# Designing a minibinder against integration host factor subunit beta

An aspartate stands out on one helix of integration host factor subunit beta from Halomonas organivorans, a negative charge among methionine and isoleucine side chains. This helix and a nearby strand form most of the site addressed by a 64-residue minibinder.

Target: MTKSELIEQIAMRQPELSVKDVEAAVRMILDDITDTLADGGRVEIRGFGSFSLHYREPRIGRNPKTGEPVALDGKFVPHFKPGKELREQVDASRALGY

Starting binder: GKDIPARIFILKFKDKDGEDRLLVYIFPENSKDLFIYIIPADAPDKTVKVDINGQEYTIKIPDQ

The predicted pose of the binder on its target:
């Protein structure tokens, strides 16, 4: 499902919101998540999961063309942790055959 | 403190089952964190609990 498809599906359920209103709301949600992480904050979405920053330590990688070692600096990267409800729904849908 | 000031934004919408819900954004003044809740639009108790650095706080959602 693409962002545009998501916006259309949500808008179909909103008698008082246009497609443009829903697009603006979706963009606001995504921008607020991005800005919170960029400022060093966490985002918690109840019943879904949380976003935070994890530090990736410096390491030795390889140049994919030459195979030679390359030093990779440490940096903060975004990380998503699924909540209990989300994990349980995924487990229920695929794991029941064992 | 048991309660903390927060900026709160609220949007009413219909969920996939056609029920009225509130999308609630909470920006606590003592944190850079964002909390996002979805609650029934007719919920009788409009308080939510947030965890900031291991401390639990209660935030009241303004009536609509």
């Amino acid at each position: 499902m693409t962002k545009s498809e998501l916006i259309e599906q949500i808008a179909m359920r909103q008698p008082e919101l246009s497609v443009k209103d829903v697009e603006a709301a979706v963009r606001m949600i995504l921008d607020d998540i991005t800005d919170t992480l960029a400022d060093g904050g966490r985002v918690e979405i109840r019943g879904f999961g949380s976003f935070s920053l994890h530090y990736r330590e410096p390491r030795i990688g390889r140049n994919p063309k030459t195979g030679e070692p390359v030093a990779l600096d440490g940096k903060f990267v975004p990380h998503f942790k699924p909540g209990k409800e989300l994990r349980e729904q995924v487990d229920a849908s695929r794991a029941l055959g064992y | 403190g048991k309660d903390i000031p927060a900026r709160i934004f609220i949007l009413k919408f219909k969920d996939k089952d056609g029920e009225d819900r509130l999308l609630v954004y909470i920006f606590p003044e003592n944190s850079k964190d964002l909390f996002i809740y979805i609650i029934p639009a007719d919920a009788p108790d409009k308080t939510v609990k947030v965890d900031i650095n291991g401390q639990e706080y209660t935030i009241k959602i303004p009536d609509q």

All structures and binding effects here are computed, and none has been checked by experiment.

Initially, the binder's second strand lies against target Ile29 and that aspartate, Asp32, while its third strand pairs with the target backbone from Arg42 to Arg46. Each variant is compared with the best design so far, which changes only when a variant improves on it.

## F13W and K16F

Binder Phe13 grazes target Gln14, and binder Lys16 grazes target Arg13. What do F13W and K16F do together?

Prediction: The pair is computed to be unfavorable. The phenylalanine rests on target Arg13, but the tryptophan adds no contact, and binder Lys14 leaves target Pro15. That separation may outweigh the new packing.

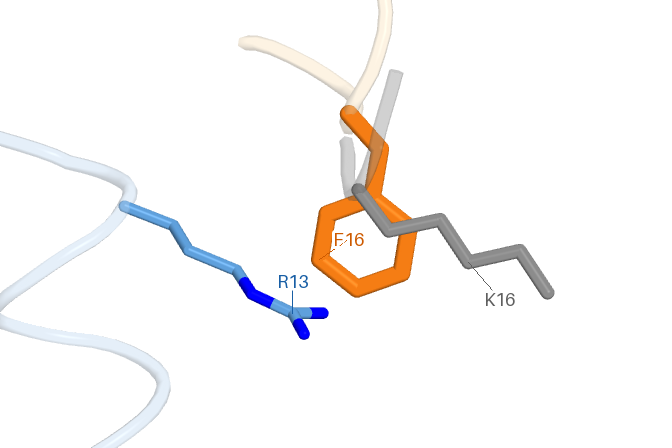
K16F beside target Arg13, with the old side chain gray, the new one orange and target residues blue. Each close-up shows one of several predicted models, with close polar atoms joined by dashes; the discussion ignores those that don't recur across predictions.

## L11R

Binder Leu11 only brushes target Ala25. How does L11R fare?

Prediction: A loss is predicted. The arginine finds no lasting partner, and binder Lys14 again leaves target Pro15. A charged group probably suits this nonpolar patch poorly.

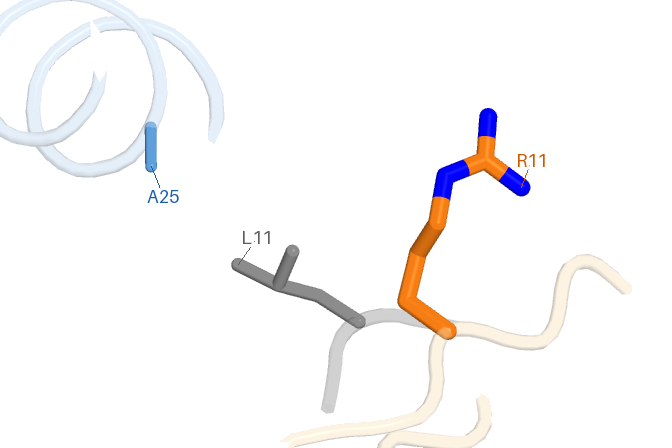
L11R with target Ala25.

## Y25F and D33K

Binder Tyr25 lies against target Ile29 and Asp32. Binder Asp33 rests on target Arg42 and hydrogen-bonds to its backbone. What follows from Y25F with D33K?

Prediction: The result is a large predicted loss, with no reliable placement of the binder. Lysine may be repelled by target Arg42, though its effect cannot be separated from removing the tyrosine hydroxyl.

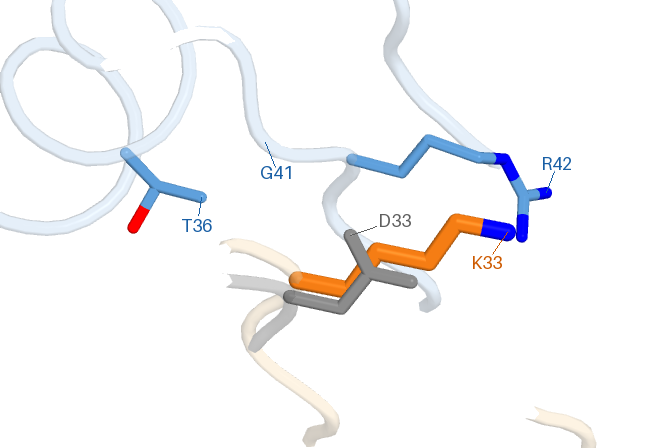
D33K overlaid on the starting arrangement, with target Thr36, Gly41 and Arg42.

## K32H and D33E

Binder Lys32 and Asp33 hydrogen-bond to the backbone of target Asp39 and Arg42, respectively. How does their loop respond to K32H and D33E?

Prediction: The combination is computed to be unfavorable. Glutamate forms a salt bridge with target Arg42, but histidine only skims its neighbors, and both hydrogen bonds disappear. Those bonds may be worth more than the charge pair.

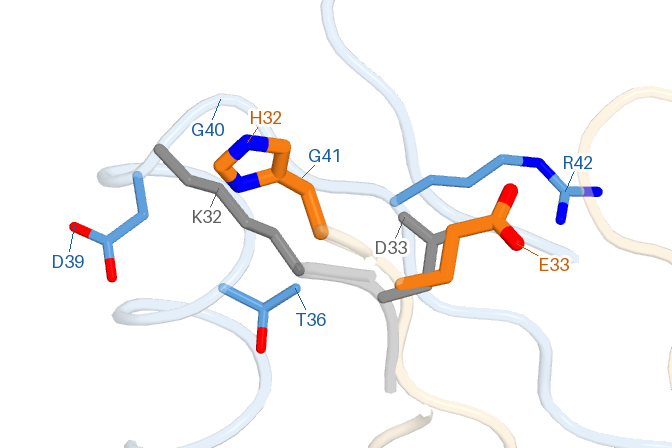
K32H and D33E with target Thr36, Asp39, Gly40, Gly41 and Arg42.

## F13T and Y25V

Binder Phe13 sits at the fringe near target Gln14, while binder Tyr25 covers target Ile29 and Asp32. What happens when F13T and Y25V shrink both?

Prediction: A large loss is computed, and the binder's position becomes uncertain. Removing two rings could disturb the interface or the binder's own sheet.

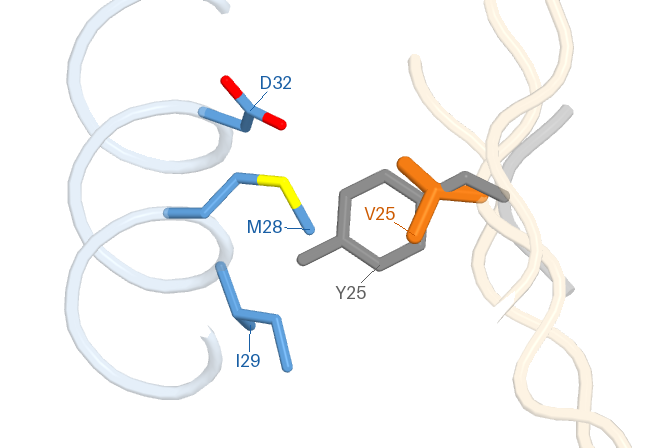
Y25V with target Met28, Ile29 and Asp32.

## Y25N

Y25N puts a small amide where the binder's tyrosine meets target Ile29 and Asp32. What is its effect?

Prediction: This substitution brings a predicted gain and is carried forward. Asparagine hydrogen-bonds to target Asp32, binder Phe27 settles against the same aspartate, and binder Leu34 reaches target Ile33. A short hydrogen-bond donor seems to suit the carboxylate while letting its neighbors move closer.

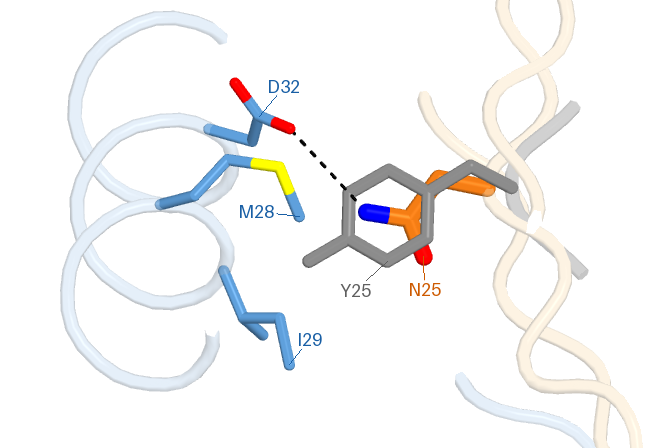
Y25N with target Met28, Ile29 and Asp32.

## K16W

Binder Lys16 makes only glancing contact with target Arg13. Does K16W change anything?

Prediction: Computed binding stays about level, so lysine remains. Tryptophan spreads across target Gln9, Ile10 and Arg13, suggesting that extra contact at this edge counts for little.

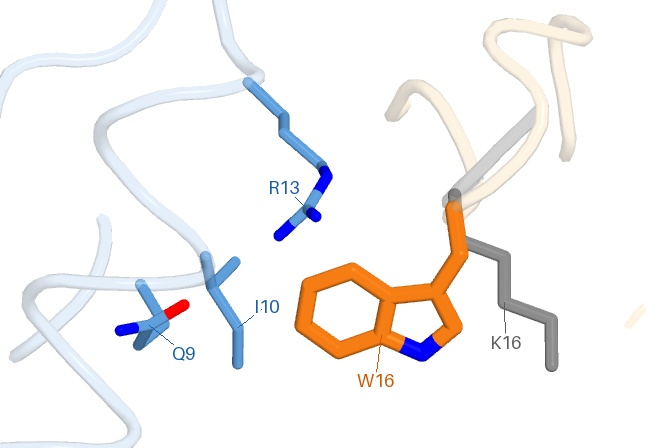
K16W with target Gln9, Ile10 and Arg13.

## L34K and I36V

Binder Leu34 nestles among target Asp32, Ile33, Thr36 and Val43, and binder Ile36 leans on target Ile45. Both pair with the target's strand. What comes of L34K with I36V?

Prediction: They are computed to be strongly unfavorable, leaving no dependable model of the complex. Burying a lysine is the likelier problem, although the shorter valine may contribute.

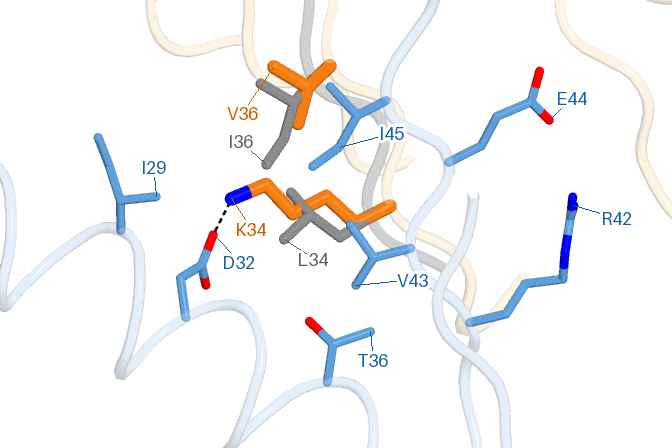
L34K and I36V with target Ile29, Asp32, Thr36 and Arg42 through Ile45.

## L34F

Binder Leu34 fills the space between the target's helix and Val43. How does a ring compare in L34F?

Prediction: Neither gain nor loss is predicted, and leucine stays. Phenylalanine keeps the same partners and backbone bonds, although binder Asn25 loses its bond to target Asp32. The pocket apparently accepts either hydrophobic shape, and that one bond may not be indispensable.

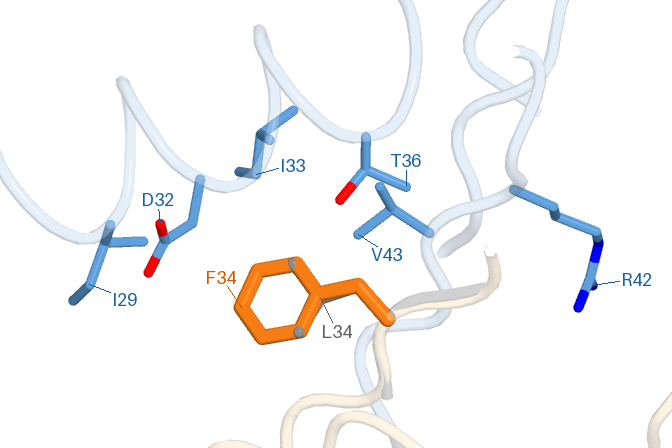
L34F with target Ile29, Asp32, Ile33, Thr36, Arg42 and Val43.

## I36W and Y37I

Binder Ile36 touches target Ile45 and bonds to the backbone of target Glu44 and Arg46. Binder Tyr37 lies along that arginine. What do I36W and Y37I do?

Prediction: The predicted loss is large, and no clear binding arrangement emerges. Tryptophan may be too bulky for the strands to pair, but it is not tested alone.

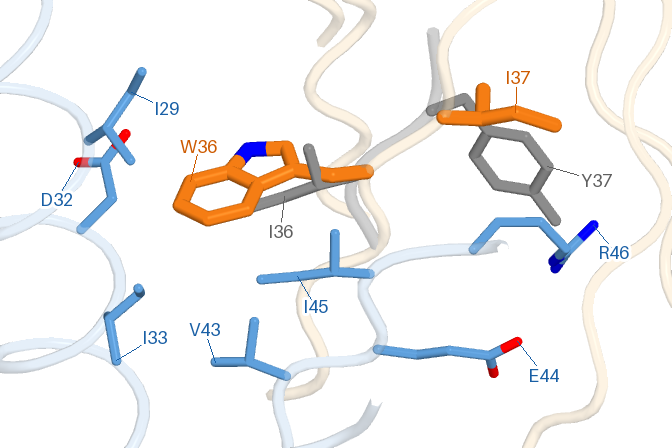
I36W and Y37I with target Ile29, Asp32, Ile33 and Val43 through Arg46.

## F27L and F35R

Binder Phe27 rests on target Asp32, and binder Phe35 on target Glu44. How do F27L and F35R fare near these acids?

Prediction: Together they are computed to be very unfavorable, and the binder cannot be placed with confidence. Although arginine could pair with glutamate, one or both rings may supply packing that matters more.

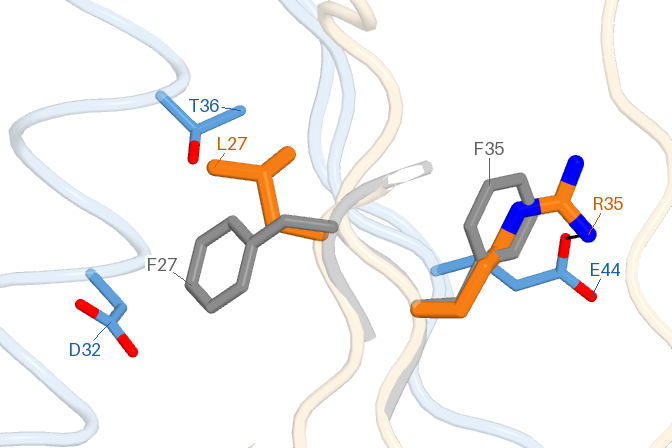
F35R and F27L with target Asp32, Thr36 and Glu44.

## I36T

Binder Ile36 sets its hydrocarbon side chain against target Ile45. What if I36T makes it smaller and more polar?

Prediction: This gives a predicted loss. Threonine retains the backbone bonds and the contact with target Ile45, but binder Leu23 slips off target Ile29. Isoleucine probably fills this nonpolar space better.

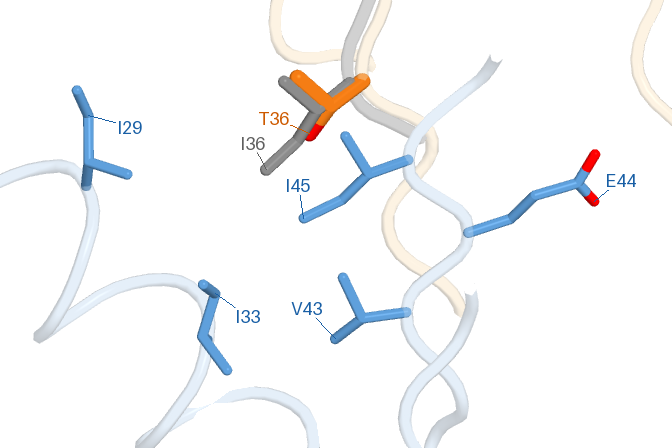
I36T with target Ile29, Ile33, Val43, Glu44 and Ile45.

## F9E and L11F

Binder Phe9 lies on target Met28, while binder Leu11 hardly reaches target Ala25. What is the effect of F9E with L11F?

Prediction: The pair is computed to be favorable, and both are kept. The new ring covers target Ala25, Met28 and Ile29, while the glutamate sits near the like charge of target Asp32. Better hydrophobic coverage is a plausible cause, though neither substitution is isolated.

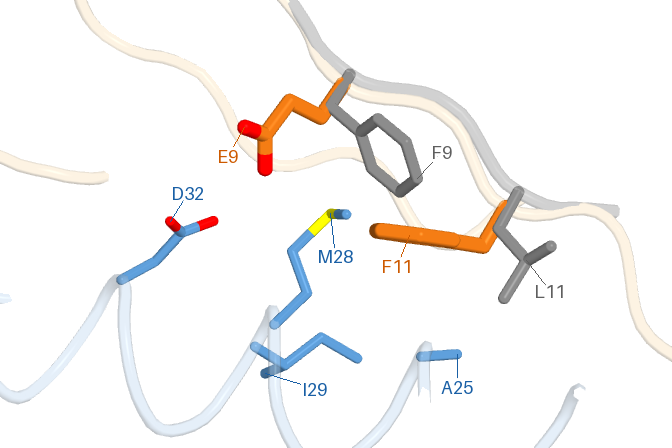
L11F and F9E with target Ala25, Met28, Ile29 and Asp32.

## K16D and F27Y

In the best design so far, binder Lys16 rests on target Arg13, and binder Phe27 on target Asp32. What do K16D and F27Y bring?

Prediction: A large loss is predicted. Tyrosine hydrogen-bonds to target Asp32, but the new aspartate only grazes target Arg13. Binder Phe11, Lys14 and Leu34 lose target Ala25, Pro15 and Ile33, respectively, suggesting a shift that one added bond cannot repay.

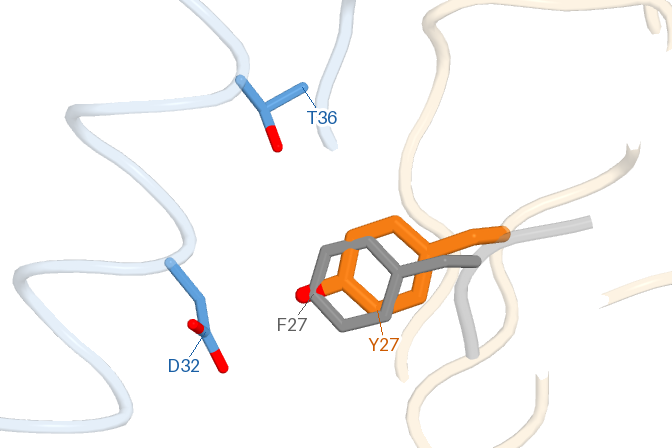
F27Y with target Asp32 and Thr36.

## E9F and N25Y

Binder Glu9 lies near target Asp32, to which binder Asn25 hydrogen-bonds. What happens when E9F and N25Y restore the original rings?

Prediction: The reversal is computed to be strongly unfavorable. Tyrosine regains target Ile29 and Asp32, but the restored phenylalanine finds no stable contact. Binder Phe11, Leu23 and Leu34 each lose a helix partner, so the rings may crowd this face.

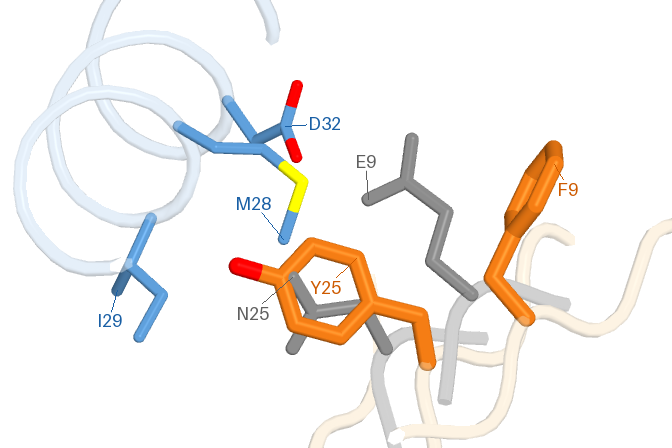
N25Y and E9F with target Met28, Ile29 and Asp32.

## K49T

Binder Lys49, on the fourth strand, has no persistent contact with the target. Does K49T matter?

Prediction: Computed binding is essentially unchanged, and lysine is retained. Threonine makes no lasting contact either, which probably explains the indifference.

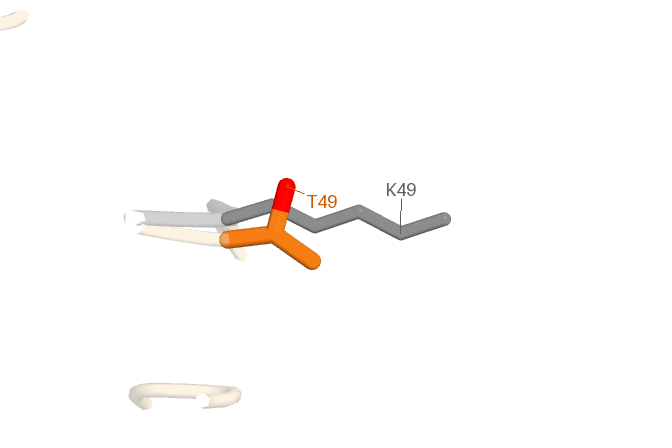
K49T, with no target residue close enough to draw.

## F13Q and L23N

Binder Phe13 skims target Gln14, and binder Leu23 presses on target Ile29. How do the amides of F13Q and L23N compare?

Prediction: They produce a predicted loss. Glutamine remains at the fringe, asparagine loses target Ile29, and binder Lys14 leaves target Pro15. An amide is probably a poor partner for the isoleucine, though either substitution could contribute.

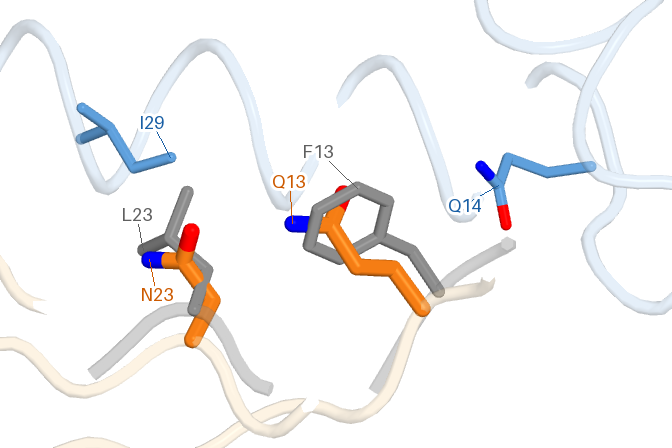
L23N and F13Q with target Gln14 and Ile29.

## Y37D and I59V

Binder Tyr37 lies along target Arg46, while binder Ile59 has no regular target partner. What results from Y37D with I59V?

Prediction: A gain is computed, and both are kept. Aspartate stays against target Arg46 and adds a salt bridge, and binder Lys49 gains a backbone hydrogen bond with that arginine. Charge pairing is the likely reason, although the valine, still making no steady contact, could act indirectly.

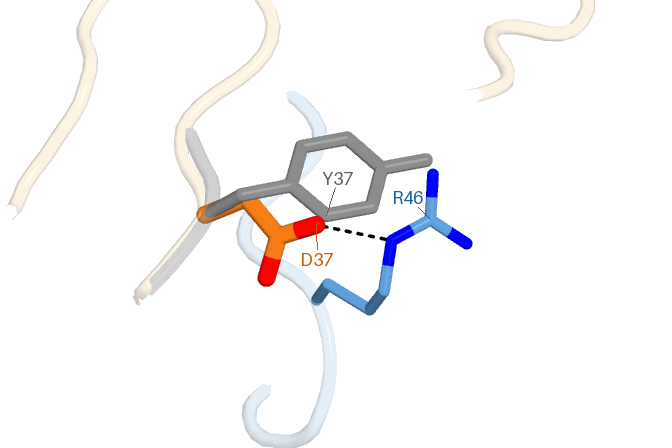
Y37D with target Arg46.

## The resulting design

The best design overall carries F9E, L11F, Y25N, Y37D and I59V. It shows a large predicted gain over the start, with a confidently modeled interface.

Final binder: GKDIPARIEIFKFKDKDGEDRLLVNIFPENSKDLFIDIIPADAPDKTVKVDINGQEYTVKIPDQ

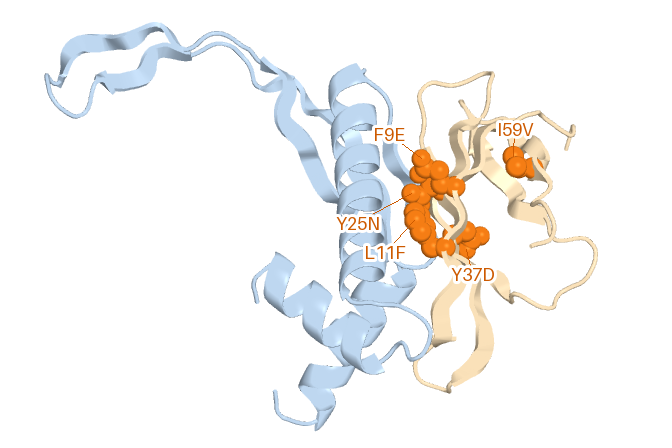
The final complex, with the target pale blue, the binder pale orange and side chains that differ from the start as orange spheres.

## What this target wants from a binder

The predictions favor a binder strand that pairs with target Arg42, Glu44 and Arg46, with leucine or phenylalanine at binder position 34 and isoleucine at 36. Around it, they favor keeping binder Lys32, Asp33 and Phe35, and placing an aspartate at 37 opposite target Arg46.

On the helix, the modeled preference is for binder Phe11 and Leu23 over the nonpolar patch around target Ile29, and for a small donor, binder Asn25, at target Asp32, with binder Phe27 alongside. Binder Glu9 accompanies a gain, but its own value is unresolved.

The predictions argue against arginine at binder position 11 and threonine at 36. Less certainly, since these come from paired substitutions, they disfavor lysine at 33 or 34, tryptophan at 36 and asparagine at 23. Added bulk at binder position 16 brings no expected benefit, and a new polar bond is computed to be a poor trade when existing packing or backbone bonds are lost.